Interviewer: We start with a 63-residue minibinder and its target, a PD(D/E)XK endonuclease domain-containing protein from Streptomyces.

The target sequence, possibly a single domain, is MEKKLSPKARGELTEAIVLAKLIEYGYSVSMPFGDNRRYDMIVDDGRQLHRVQVKTARDGRNAGTIEFNTVSVHPISGRKTRYDGQIEAFVAYHPGNHAFYWAPAAVCTGNVFRLRTAPAKNNQVYGTWLAEPYLLRPVT

The starting binder is MEIKSEIKMTGKSLTLRIRVRKDGRERSFEIRFAGAKSPEEAKKGNERDMKIASLAIEILRER

Co-folded model of the target and the binder:
């Protein structure tokens, strides 16, 4: 499915994959009119509306980790722009694991959010972000 | 799997509603095009989002 795609095509495919999973999991989703927004969709979990930015996760530098950008990068200047105050959550899809994550924007304080998907020898290290709590879950 | 879609104008919003029924369960998905004056304007002004929605429908149908 994710063969050699341009960056634009990959982003569109990831959004479609995430959208399908959200519908499968029972969420209601809206895509507001216009193209200059800092979020890709509005996700309704039955309790509140969330402005969501969709991201493709990549393998992290360390074994057993994945990561995704929590800023946008201007294609020419390379300028990084945060989403503070513009979104409630990131939804990330990792193609290699076929896994989906919901990360509240408030916990994404850096430019990259890193998740451990396989236990380290001392996986009780304080402050380490385990992936399991951030797995996307069906609406209940 | 059954997928039904409809387009509806409500005030200043155009809504594409997609209902998916699979294994006795029904889910709905809405694309809302606020500020569009017609279905044609909404489709033209949101080609990327319509493409993404079409791909998602294809993914759901394959499952």
């Amino acid at each position: 499915m994710e063969k050699k795609l341009s960056p634009k095509a990959r982003g569109e495919l990831t959004e479609a994959i995430v959208l399908a999973k959200l519908i499968e999991y029972g969420y209601s989703v809206s895509m507001p009119f216009g193209d200059n927004r800092r979020y890709d969709m509005i996700v309704d979990d039955g309790r509140q509306l969330h402005r969501v930015q969709v991201k493709t996760a990549r393998d992290g530098r360390n074994a057993g980790t994945i990561e995704f950008n929590t800023v946008s990068v201007h294609p020419i200047s390379g300028r990084k722009t945060r989403y503070d105050g513009q979104i409630e959550a990131f939804v990330a899809y990792h193609p290699g694991n076929h896994a989906f994550y919901w990360a509240p924007a408030a916990v994404c304080t850096g430019n990259v959010f890193r998740l451990r998907t396989a236990p380290a020898k001392n996986n009780q290290v304080y402050g380490t972000w385990l992936a399991e709590p951030y797995l996307l879950r069906p609406v209940t | 799997m059954e997928i039904k879609s409809e387009i509806k104008m409500t005030g200043k919003s155009l809504t594409l509603r997609i209902r998916v029924r699979k294994d006795g369960r029904e889910r709905s998905f809405e694309i809302r095009f606020a500020g569009a004056k017609s279905p044609e304007e909404a489709k033209k002004g949101n080609e990327r989002d319509m493409k993404i929605a079409s791909l998602a429908i294809e993914i759901l149908r394959e499952r």

How does it sit?

Designer: The binder's third strand pairs with the target's backbone at V29 and F33. Its second helix lays I52, L55, A56, I59 and L60 against a target helix, around A16 and A20. On either side, binder R48 and K51 form salt bridges with target E12, and binder R63 with target E24. All these structures and binding outcomes are computed, and none has been measured.

Interviewer: Does the first step, E30->L/A34->S/I59->T/L60->I in the binder, hurt binding?

Designer: Yes, predicted binding falls sharply, and no reliable pose emerges. Binder I59 covered target A16, I17 and A20, which a smaller, polar threonine may do poorly, but any of the four replacements could be responsible. The starting design remains the current lead.

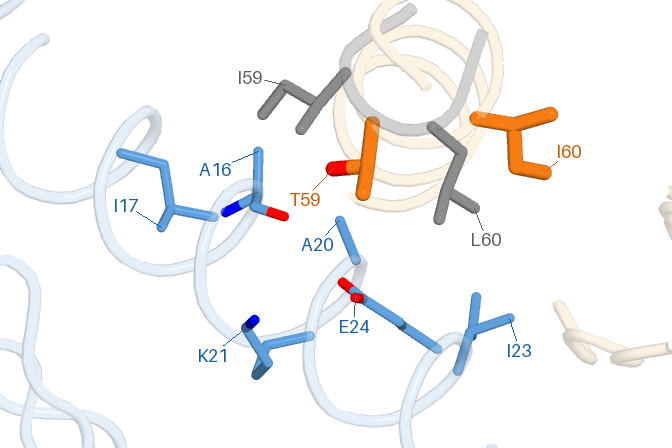
Binder I59->T/L60->I overlaid on the earlier pose near target A16, I17, A20 and I23, with old side chains gray, new ones orange and target residues blue. In every panel, a dashed line is a polar contact in that particular model; the text follows the consensus of the predictions, so the two can differ.

Interviewer: Summarise the consequence of A56->R.

Designer: Greatly reduced binding is predicted, with no dependable pose. The binder's alanine nestles against target A16, L19 and A20. A long, charged arginine probably cannot fit that tight, nonpolar spot.

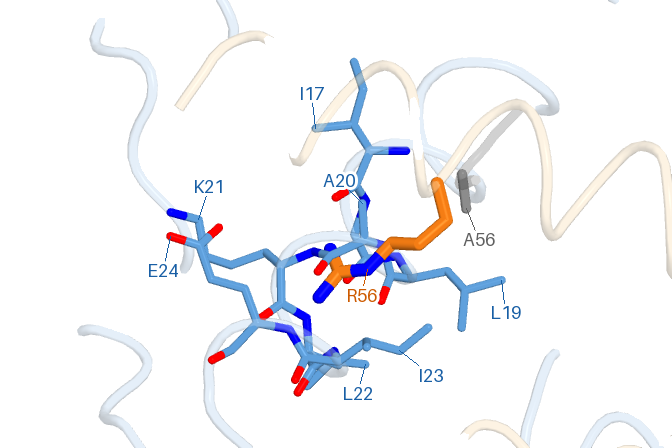
A56->R on the earlier pose, near target L19, A20 and I23.

Interviewer: What's the outcome of I3->V/E30->D/E47->P/K51->R?

Designer: A predicted improvement, making this the current lead. Binder R51 keeps the salt bridge to target E12, despite lying near the like-charged target K8. D30 loses a backbone hydrogen bond to target V29, and binder positions 3 and 47 make no lasting contact. These contacts don't explain the gain.

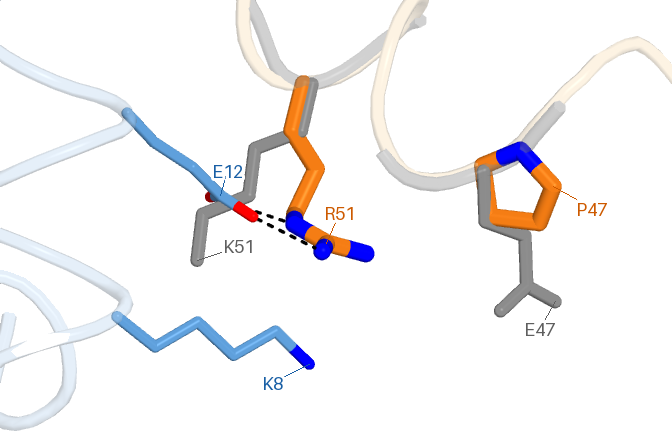
K51->R/E47->P with target K8 and E12.

Interviewer: Estimate whether A42->T improves, impairs or maintains binding.

Designer: It likely impairs it. The alanine, in the binder's first helix, grazes target F33, and threonine loses that touch. So faint a contact hardly explains the drop.

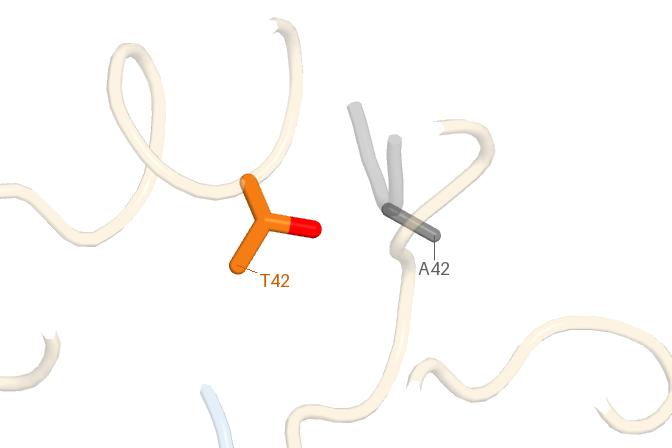
A42->T, with the old binder overlaid on the new pose and no target residue close enough to draw.

Interviewer: Does E41->P/R51->E hurt binding?

Designer: Yes, severely in the prediction, which settles on no clear pose. Binder E41 rested on target F33, and proline may disturb its helix. Glutamate at 51 would also face target E12 with a like charge. Either could account for it.

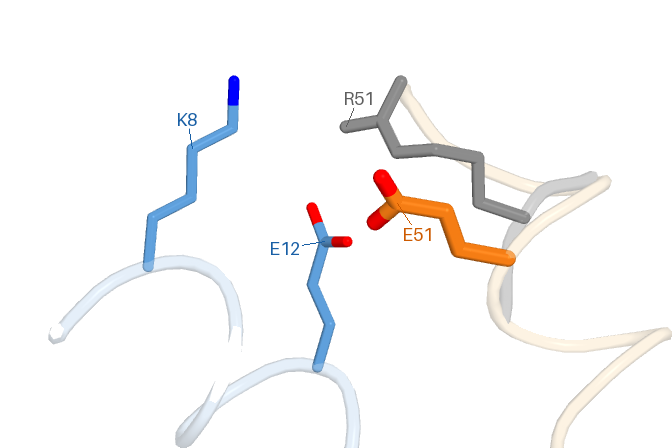
R51->E on the earlier pose, beside target K8 and E12.

Interviewer: Sum up the effect of I31->R/A42->S/R51->M/L55->I.

Designer: Much weaker predicted binding, without a trustworthy pose. Arginine brings charge to where binder I31 met the nonpolar target L19, I23 and M31, while methionine cannot bridge to target E12. Both are plausible costs, inseparable from the other two replacements.

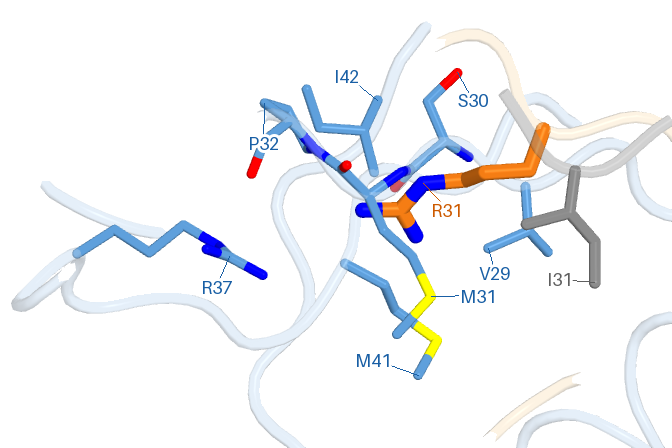
I31->R on the earlier pose, near target V29, M31 and R37.

Interviewer: What comes of F29->K/D30->Q/I31->L?

Designer: A predicted reduction. Binder K29 still meets target I23 and adds a hydrogen bond to target G26's backbone. Q30 restores pairing with target V29, while L31 trades target I23 and M31 for V29. The new hydrogen bonds may not repay the lost aromatic ring and altered packing.

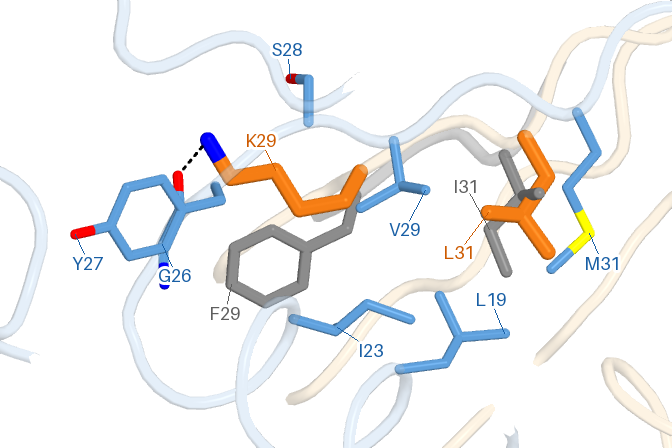
F29->K/I31->L among target L19, I23, G26, V29 and M31.

Interviewer: Would R51->N/A56->V/L60->Y improve, impair or maintain binding?

Designer: It likely maintains it, so the current lead stays. Binder N51 swaps the salt bridge to target E12 for a hydrogen bond. V56 lets go of target A20, and Y60 of target I23. New hydrogen bonds to the target's backbone at M31 and G34 may compensate.

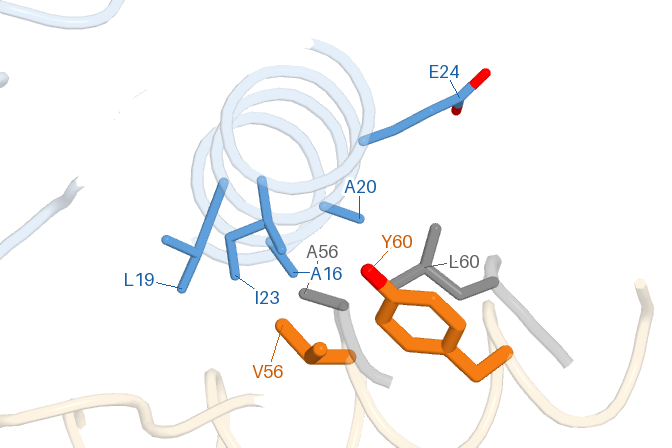
A56->V/L60->Y against target A16, L19, A20 and I23.

Interviewer: Does F33->L/A34->Y/R51->W hurt binding?

Designer: Yes, the predicted loss is large, and the pose becomes uncertain. Binder F33 lay against target M31 and F33, and A34 paired with the backbone there. Shrinking that ring or losing the bridge from binder R51 to target E12 could each matter.

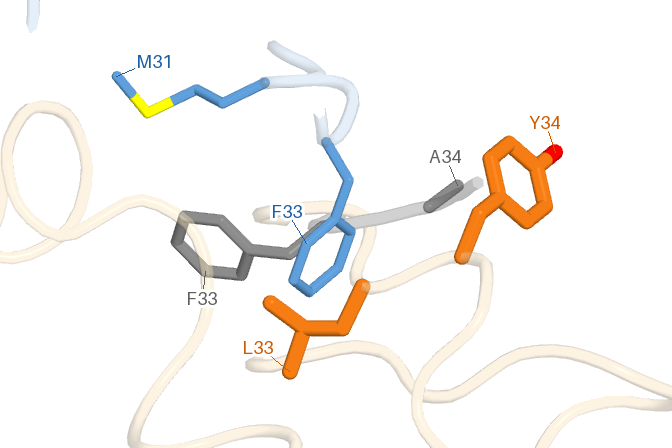
A34->Y/F33->L on the earlier pose, beside target M31 and F33.

Interviewer: Summarise what F33->R/I59->V does.

Designer: Predicted binding is far weaker. Binder R33 keeps target F33 but loses M31. The shorter V59 holds target A20 but no longer reaches A16 or I17. Thinner nonpolar packing at both sites is the likely cause.

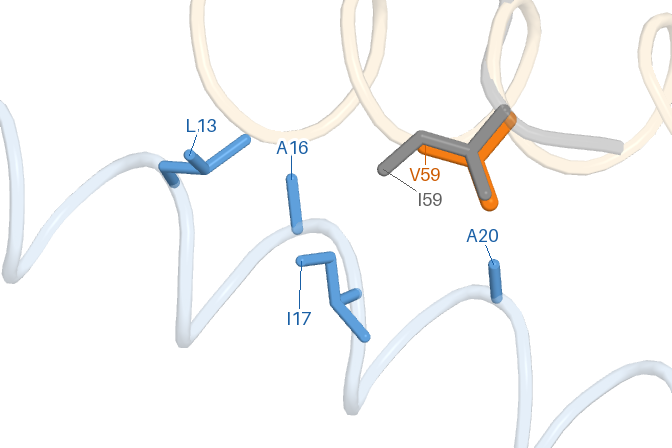
I59->V facing target A16, I17 and A20.

Interviewer: What's the outcome of D49->L?

Designer: No meaningful shift is predicted, and it isn't kept. Leucine, in the binder's second helix, retains the contact with target M31 but gives up a salt bridge to target R37. That bridge seems dispensable, or better nonpolar contact offsets it.

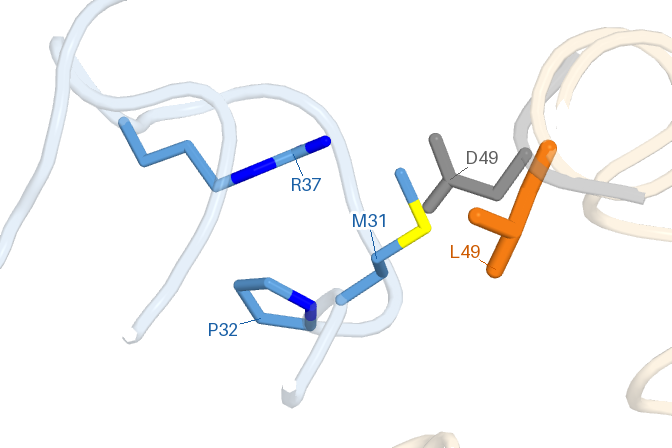
D49->L near target M31, P32 and R37.

Interviewer: Estimate the effect of S28->H/D49->M/L60->F.

Designer: It likely improves binding, and becomes the current lead. Binder M49 stays on target M31, F60 shifts from target A20 and I23 to I23 and E24, and H28 brushes the target's strand. Binder R27 and R32 gain hydrogen bonds to the target's backbone, and F29 reaches target M31. The fit looks closer overall, though no single replacement can take credit.

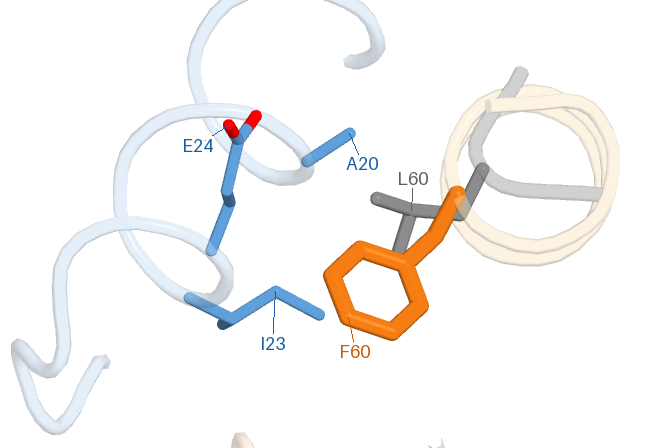
L60->F beside target A20, I23 and E24.

Interviewer: Does F29->P/I31->L/M49->F hurt binding?

Designer: Yes, heavily according to the prediction, which finds no convincing pose. Binder F29 covered target L19, I23, V29 and M31. Proline removes that ring and a backbone hydrogen bond donor from the strand, so it is the main suspect, though the other two also alter side chains touching target M31.

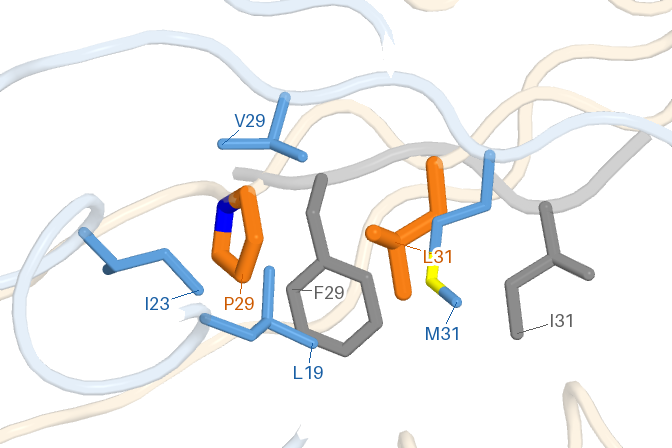
F29->P/I31->L on the earlier pose, near target L19, I23, V29 and M31.

Interviewer: Sum up the consequence of A34->S/R51->N.

Designer: Sharply reduced binding is expected. Binder S34 only skims target F33, as alanine did, while N51 exchanges the salt bridge to target E12 for a hydrogen bond. That may cost something, but asparagine was tolerated in an earlier combination, so the contacts don't fully explain it.

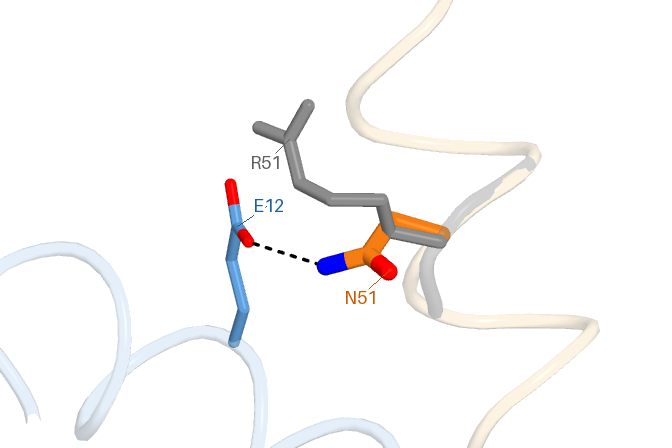
R51->N with target E12.

Interviewer: What comes of E26->D/R32->I?

Designer: A predicted improvement, carried forward as the current lead. Binder D26 stays clear of the target, and I32 keeps arginine's backbone hydrogen bonds to target M31 and F33. Binder I52 gains contact with target M31, while R63 packs less on target E24. Isoleucine favors strands and may steady the pairing, though it isn't tried alone.

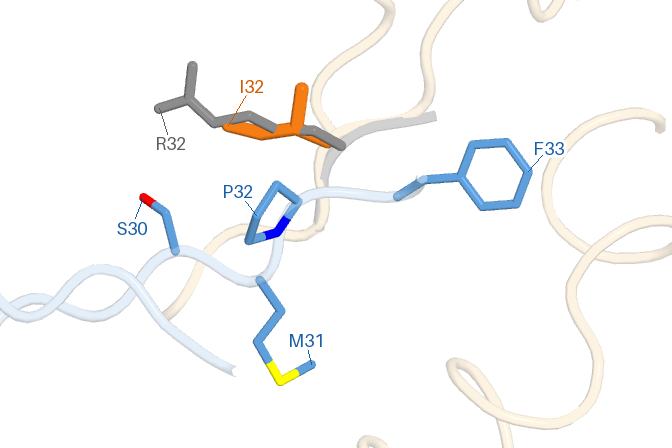
R32->I alongside target S30, M31, P32 and F33.

Interviewer: Would H28->L/R48->K improve, impair or maintain binding?

Designer: It likely impairs it greatly, leaving no credible pose. Binder H28 touched the target only lightly, but R48 bridged both target E12 and E15. Lysine keeps the charge but lacks arginine's broad, forked tip, which may be needed to span the two.

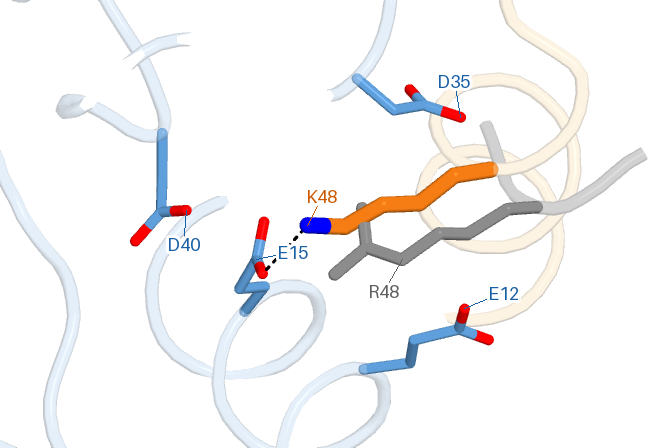
R48->K on the earlier pose, near target E12 and E15.

Interviewer: Does A34->Y hurt binding?

Designer: No, predicted binding is essentially unchanged, and the current lead stands. Alanine skimmed target F33, and tyrosine merely skims target P32 as well. This end of the binder's strand seems to have room for a ring but little use for one.

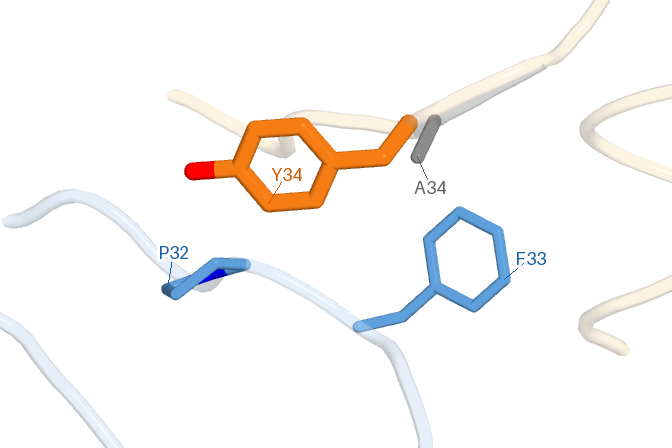
A34->Y beside target P32 and F33.

Interviewer: Summarise the effect of I31->L.

Designer: Enhanced binding is predicted, giving a new current lead. Both side chains rest on target M31, so the contacts don't show why, though leucine's branching may fit better. The same replacement appeared in two weaker combinations, which suggests that its companions or the surrounding design were at fault there.

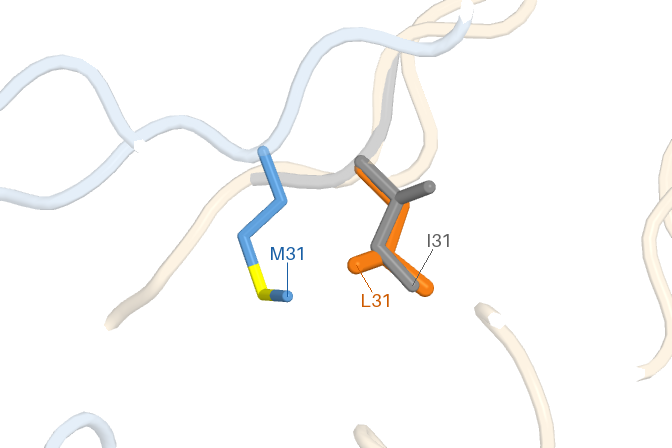
I31->L against target M31.

Interviewer: What's the outcome of N46->M/R48->K/I59->W?

Designer: A large predicted reduction, with the pose unresolved. Binder N46 lay on target F33, R48 held target E12 and E15, and I59 fitted over target A16, I17 and A20. Tryptophan may be too bulky there, and lysine at 48 is again a suspect.

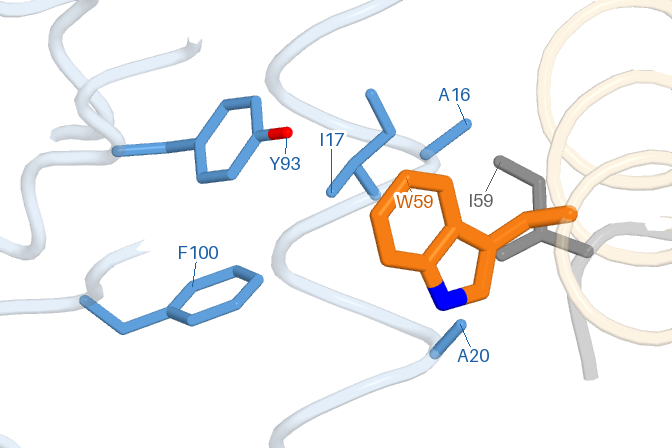
I59->W on the earlier pose, near target A16, I17 and A20.

Interviewer: Which design comes out best?

Designer: The one from the I31->L step, with a confidently modelled interface and far better predicted binding than the start. It also carries I3->V/E30->D/E47->P/K51->R, S28->H/D49->M/L60->F and E26->D/R32->I.

Its sequence is MEVKSEIKMTGKSLTLRIRVRKDGRDRHFDLIFAGAKSPEEAKKGNPRMMRIASLAIEIFRER

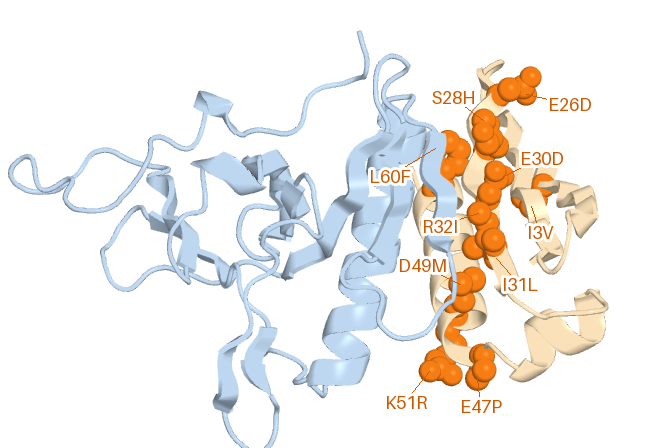
The final complex, target pale blue and binder pale orange, with side chains that differ from the start as orange spheres.

Interviewer: What does this target want from a binder?

Designer: The predictions favor a paired strand beside a closely fitted nonpolar helix. On the strand, binder positions 30 and 32 hydrogen bond to the target's backbone at V29, M31 and F33. The binder's side chains do the packing, with phenylalanine at 29 over target L19, I23 and V29, and leucine at 31 on target M31.

On the helix, they favor medium aliphatic side chains at binder 52, 55 and 59 around target A16, something small at 56, and phenylalanine at 60 against target I23 and E24. Positive charges flank this patch: binder R48 meets target E12 and E15, R51 meets target E12, and R63 meets target E24. Binder positions 34 and 49 allow some variety.

The clearest things to avoid are arginine at binder 56 and threonine at 42, each predicted to weaken binding alone. With less certainty, since they come in combinations, the predictions also disfavor charge or proline in the strand's packing positions, an acid at 51, lysine at 48, and resizing I59.